# Reading a minibinder interface on pyridoxamine 5'-phosphate oxidase

A methionine on one of the target's strands, ringed by aromatic side chains from the starting binder, was the landmark of this site. The target was pyridoxamine 5'-phosphate oxidase from Propionibacteriaceae (possibly a single domain), and the binder had 71 residues. All structures and binding outcomes here were computed, not measured.

Target: MTSEPGQGVTYFSRLDADECWALLAEAEVGRVAWAHAGGILVIPANYRIHDRTIEFQTTEGGALSRLVEPTVVAFEVDEIDAETAMGWSVLIQGQSGPAAVDSDERVSWLDGERPVWVAITPGQISGRVVSGTKRGGK

Starting binder: RRAFARFFRRLIEEEEDDAVEIARNFVKYLKKHGDKDVVREALDFFYSYAEKHGLLDEFEEFFEELRELLR

That methionine, M86, touched binder F4 and F8 in helix 1, and F26 and Y29 in helix 2. Helix 1 also crossed a target helix carrying E19, A22, L23 and E26, while the binder's connecting loop met target Y11. Each design was made from the best so far, the baseline, and compared with it.

## Helix 1 and the loop after it

Design 1, R2E with F7Q, was a poorer predicted binder. It could not be placed reliably on the target. Binder F7 had rested against target L15, E19, A22 and L23, a largely nonpolar patch that may not suit glutamine. R2E also put a negative charge near target E26, so either substitution could have been responsible.

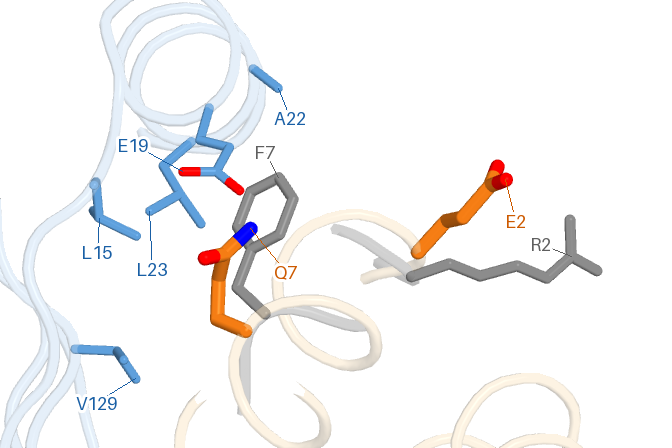
F7Q and R2E near target L15, E19, A22 and L23, with old side chains gray, new ones orange and target residues blue. These views use one predicted model apiece and draw its polar contacts as dashes; the discussion ignores those that don't recur across predictions.

Design 2, F4Y with E14Q, left computed binding about level, and the baseline stayed. Tyrosine kept the phenylalanine's contacts with target M86, G87, W88 and V129, suggesting room for a hydroxyl. Binder Q14 still hydrogen-bonded to target S13 and added a bond to the F12 backbone, while binder F7 lost touch with target A22.

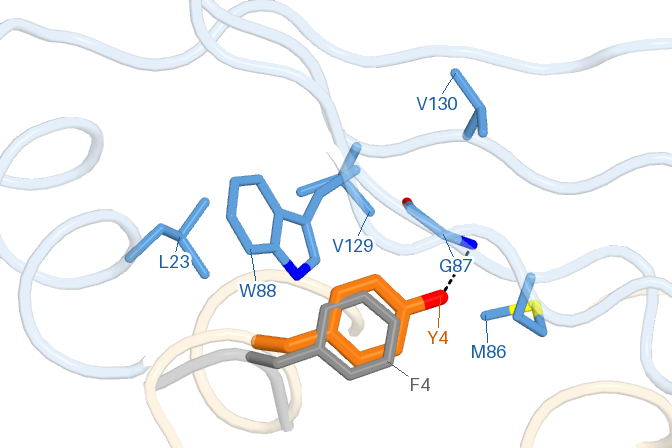
F4Y beside target M86, G87, W88 and V129.

F7Y and L11I, in design 3, made no real difference to predicted binding and were not kept. The tyrosine covered the same patch as F7. Isoleucine retained the leucine's contacts with target Y11, F12, V130 and S131 and reached S13 and V129, but binder N25 lost its hydrogen bond to target S131.

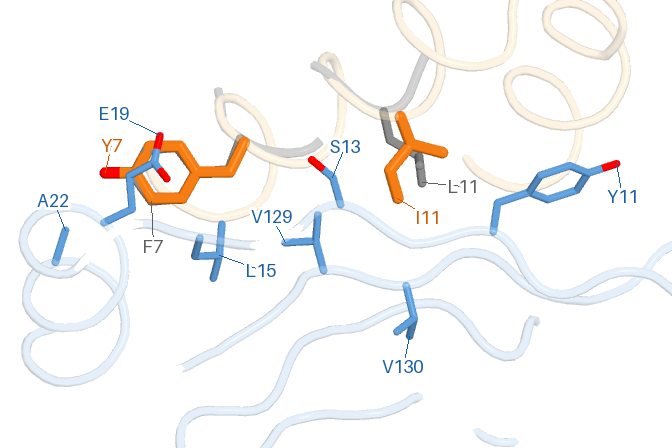
L11I and F7Y among target Y11, S13, L15, E19 and V129.

Design 4, A3Q with E15Q, was predicted to bind about as well as the baseline, which stood. Binder Q3 lay against target A22 and E26 but lacked the alanine's backbone hydrogen bond to E26. In the loop, glutamine leaned on target Y11 as glutamate had.

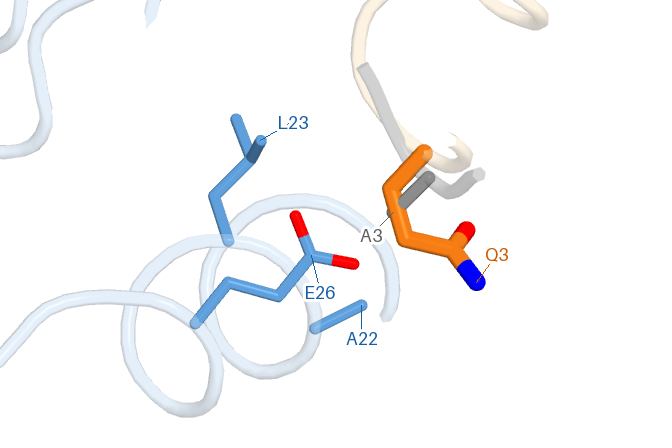
A3Q next to target A22, L23 and E26.

## Around target M86 and the neighboring strands

With R1G and Y29W in design 5, computed binding went up, making this the baseline. Binder R1 had only grazed target E26, whereas glycine gave it a backbone hydrogen bond. Tryptophan replaced tyrosine against target M86, perhaps covering the methionine more fully with its broader ring. Neither substitution was tested alone.

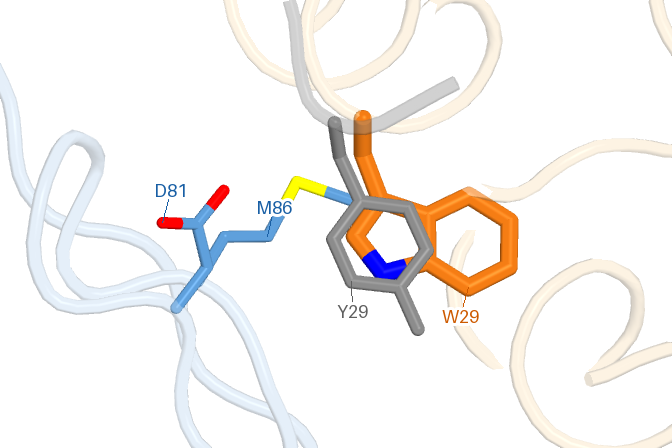
Y29W with target D81 and M86.

Design 6 combined L11P, E15T and F26L and was predicted to bind far worse. No dependable binding mode emerged. Proline lacks a backbone NH and probably disrupted helix 1 where leucine had met the target strands, although the other substitutions also altered residues that had faced target Y11 and M86.

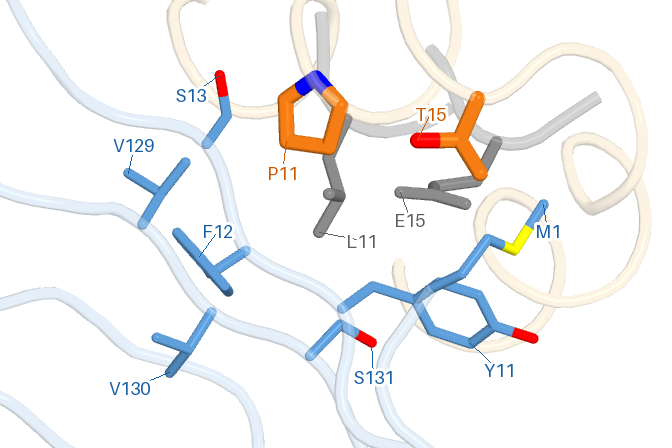
L11P and E15T near target Y11, F12, V130 and S131.

F4K, E14A and K32E, in design 7, were expected to reduce affinity sharply. The binder's position became uncertain, but each substitution had a plausible cost. Lysine put a charge where F4 had nestled against target M86 and W88, and alanine removed the side chain bonded to target S13. K32E reversed a charge that had formed salt bridges with target D81 and E83.

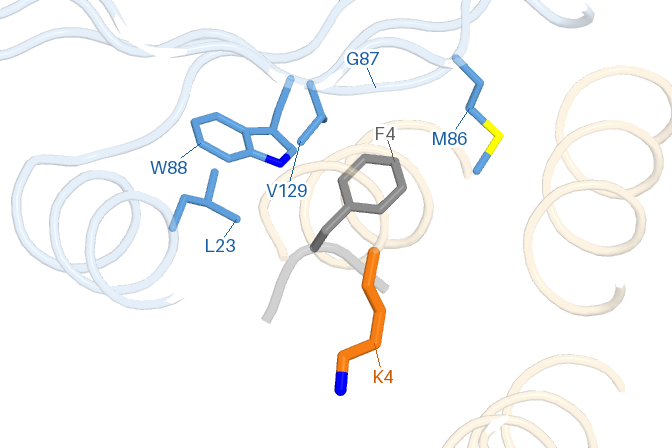
F4K near target M86, G87, W88 and V129, with the variant laid onto the earlier design's pose.

Computed binding went down steeply for design 8, which carried A3P, F8Y, E14L and N25F. There was no trustworthy complex to inspect. In the baseline, binder N25 touched target M86 and hydrogen-bonded to S131 and the G132 backbone, bonds a phenyl ring cannot make. Binder L14 likewise could not bond to target S13, and the proline and added hydroxyl further clouded the cause.

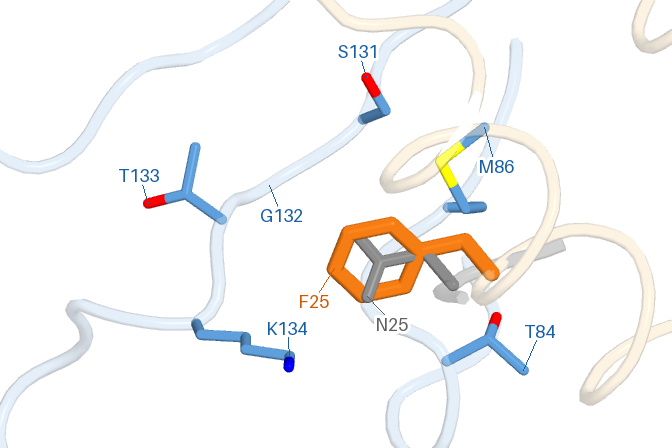
N25F beside target M86, S131, G132 and T133.

Design 9, with A3N, N25Y and K28Y, was a much poorer predicted binder. It too lacked a reliable placement. Binder A3 had bonded to target E26 through its backbone, and K28 had only brushed target T84. Losing the compact amide at binder position 25 was again a reasonable suspect, though not an isolated one.

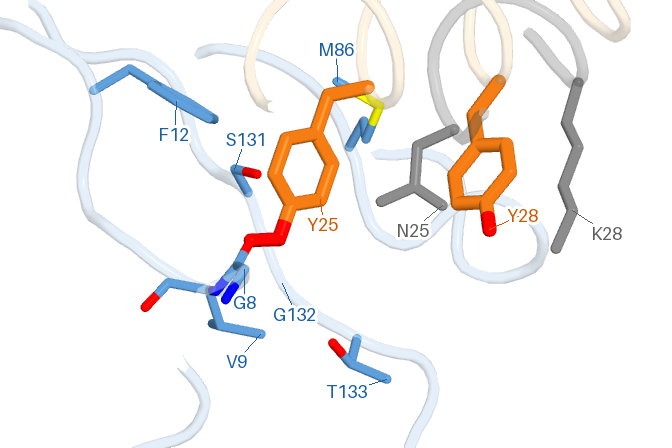
N25Y and K28Y near target M86, S131, G132 and T133.

F8V, K28A and H33F, in design 10, were predicted to improve binding and were carried forward. Valine kept contact with target M86 but gave up S131, alanine settled against T84, and phenylalanine met D81 more closely than histidine had. Elsewhere, binder E21 gained a hydrogen bond to target Y11, and binder L11 traded target V130 and S131 for S13. The smaller side chains may have let the helices reseat.

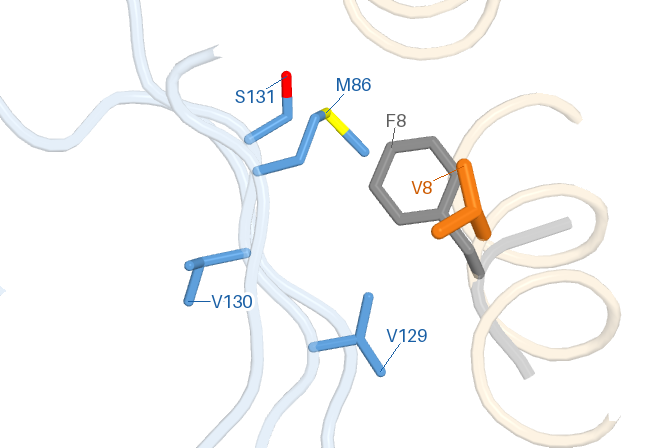
F8V with target M86, V129, V130 and S131.

## The target-facing side of helix 1

Design 11, F7A with D18N, was a better predicted binder and became the baseline. Alanine gave up the ring's contacts with target L15, E19 and L23, keeping only V129, while binder N18 bonded to target Y11 as aspartate had. Binder A3 now reached target L23, and binder E21 lay against target Y11. A snugger overall fit may have outweighed the lost contacts.

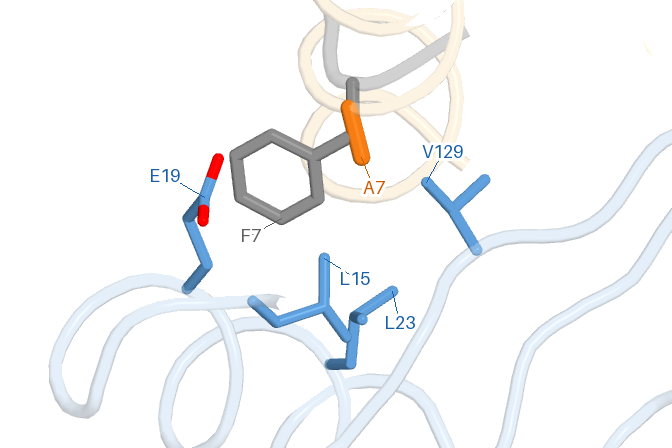
F7A facing target L15, E19, L23 and V129.

R2K and L11M, in design 12, were predicted to impair binding and were dropped. Binder position 2 lost its backbone hydrogen bond to target E26. Methionine extended the leucine's reach to target V129, V130 and S131, so the lost bond or the cost of ordering a flexible side chain may have offset that gain.

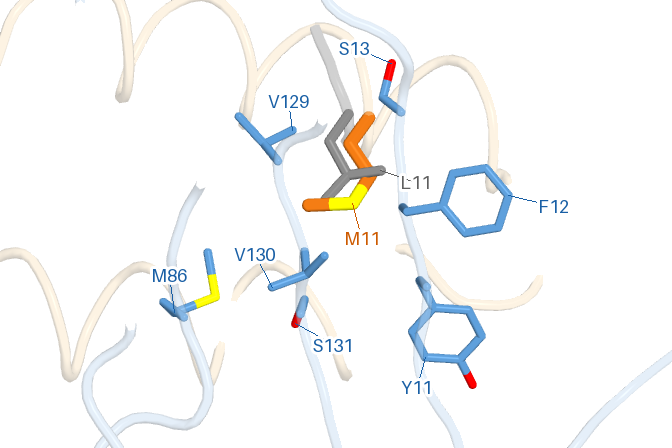
L11M among target Y11, F12, S13, V129, V130 and S131.

Design 13 brought R2A, R10K, E15Q and Y47R, which together were expected to enhance affinity and were kept. Binder A2 preserved the backbone bond to target E26. Binder K10 lost the arginine's bond to target S13 but held the R14 backbone and the salt bridge with E19. Binder Q15 added a bond to the target F12 backbone, and binder L11 spread onto target V129, V130 and S131. Position 47, in helix 3, had no steady target contact either way. E15Q had also appeared in the neutral design 4, so its share was unclear.

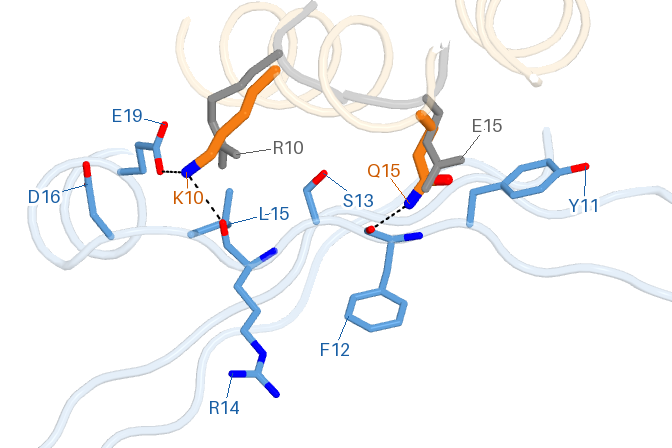
R10K and E15Q near target Y11, F12, S13, R14 and E19.

With A7L and V8F in design 14, computed binding went down a long way. Leucine regained target L15, E19 and L23, and phenylalanine touched M86 as valine had. The contacts alone did not explain the drop, though the added bulk may have hindered the seating of helix 1.

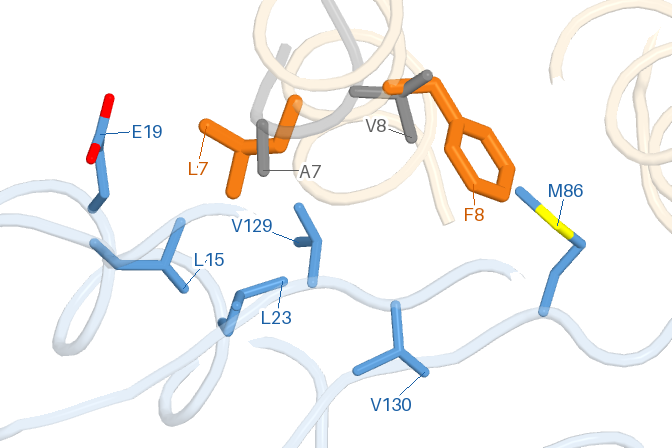
A7L and V8F with target L15, E19, L23, M86 and V129.

Design 15, carrying A7L, L11F, E21T and F26S, was predicted to bind much worse. Binder L7 met target E19 and L23 but left V129, while binder F11 kept the leucine's partners. Threonine lost the glutamate's hydrogen bond to target Y11, and binder K10 let go of the target R14 backbone. Crowding along helix 1 was again possible, and F26S may have weakened the binder's own core.

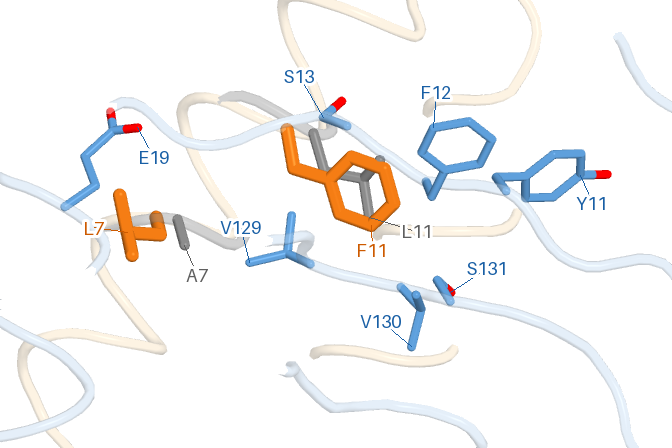
L11F and A7L near target Y11, F12, E19, V129 and S131.

## Where both helices meet target S131

L11S and N25T, in design 16, were predicted to impair binding severely. Serine exchanged the leucine's broad nonpolar contact for a hydrogen bond to target S13. Threonine still touched target M86 but bonded to neither S131 nor G132. New polar contacts from binder K10 and Q15 apparently could not compensate.

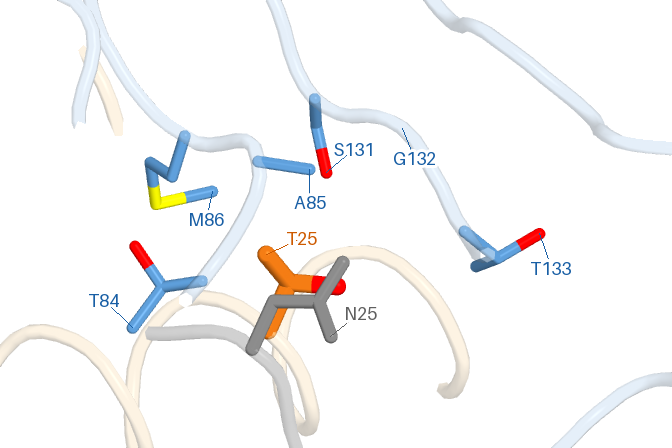
N25T beside target T84, M86, S131 and G132.

Design 17, with K10N, N25Q and A28E, was a far poorer predicted binder. Binder N10 hydrogen-bonded to target E19 but lost the salt bridge and the R14 backbone bond. Binder Q25, a methylene longer than asparagine, bonded to the target T84 backbone instead of S131 and G132. Binder E28 hardly met T84, and binder L11 withdrew from target V129, V130 and S131.

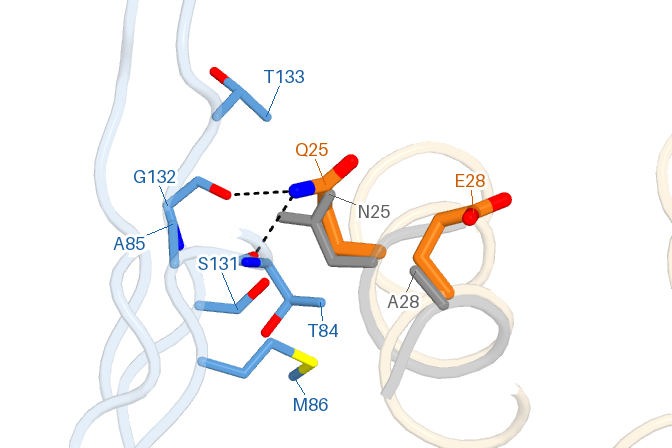
N25Q and A28E near target T84, M86, S131 and G132.

## What the site favors

Design 13 was the best overall, predicted to bind far better than the start, with a confidently modelled interface. It carried R1G, R2A, F7A, F8V, R10K, E15Q, D18N, K28A, Y29W, H33F and Y47R.

Final binder: GAAFARAVRKLIEEQEDNAVEIARNFVAWLKKFGDKDVVREALDFFRSYAEKHGLLDEFEEFFEELRELLR

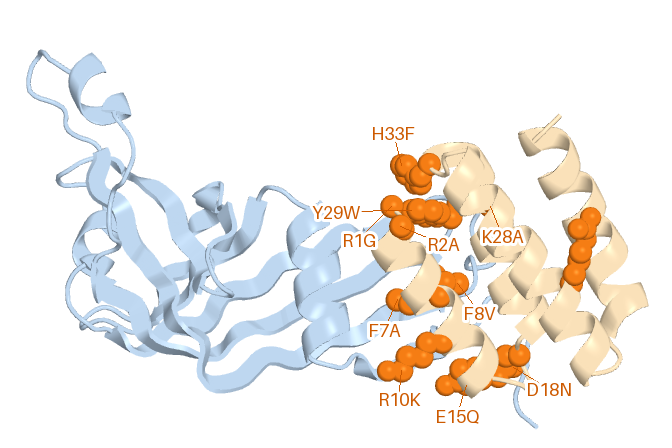
The final complex, with the target pale blue, the binder pale orange and side chains that differ from the start as orange spheres.

Because substitutions always came in groups, single-position preferences remain inferences. The predictions favored aromatic residues at binder positions 4 and 29 around target M86, and leucine or isoleucine at 11 against the strands. Small residues at 7, 8 and 28 suited the best design, although rings at 7 were tolerated in the starting context.

On the polar side, they favored asparagine at binder position 25 for target S131 and G132, and positive charges at 10 and 32 for target E19 and D81/E83. Hydrogen-bonding side chains at 14, 15, 18 and 21 served target Y11 through S13, and a compact N-terminus offered its backbone to target E26.

The predictions argued against replacing binder N25, putting a charge at 4, using proline or serine at 11, or adding bulk back at 7 and 8 once the helix had been trimmed.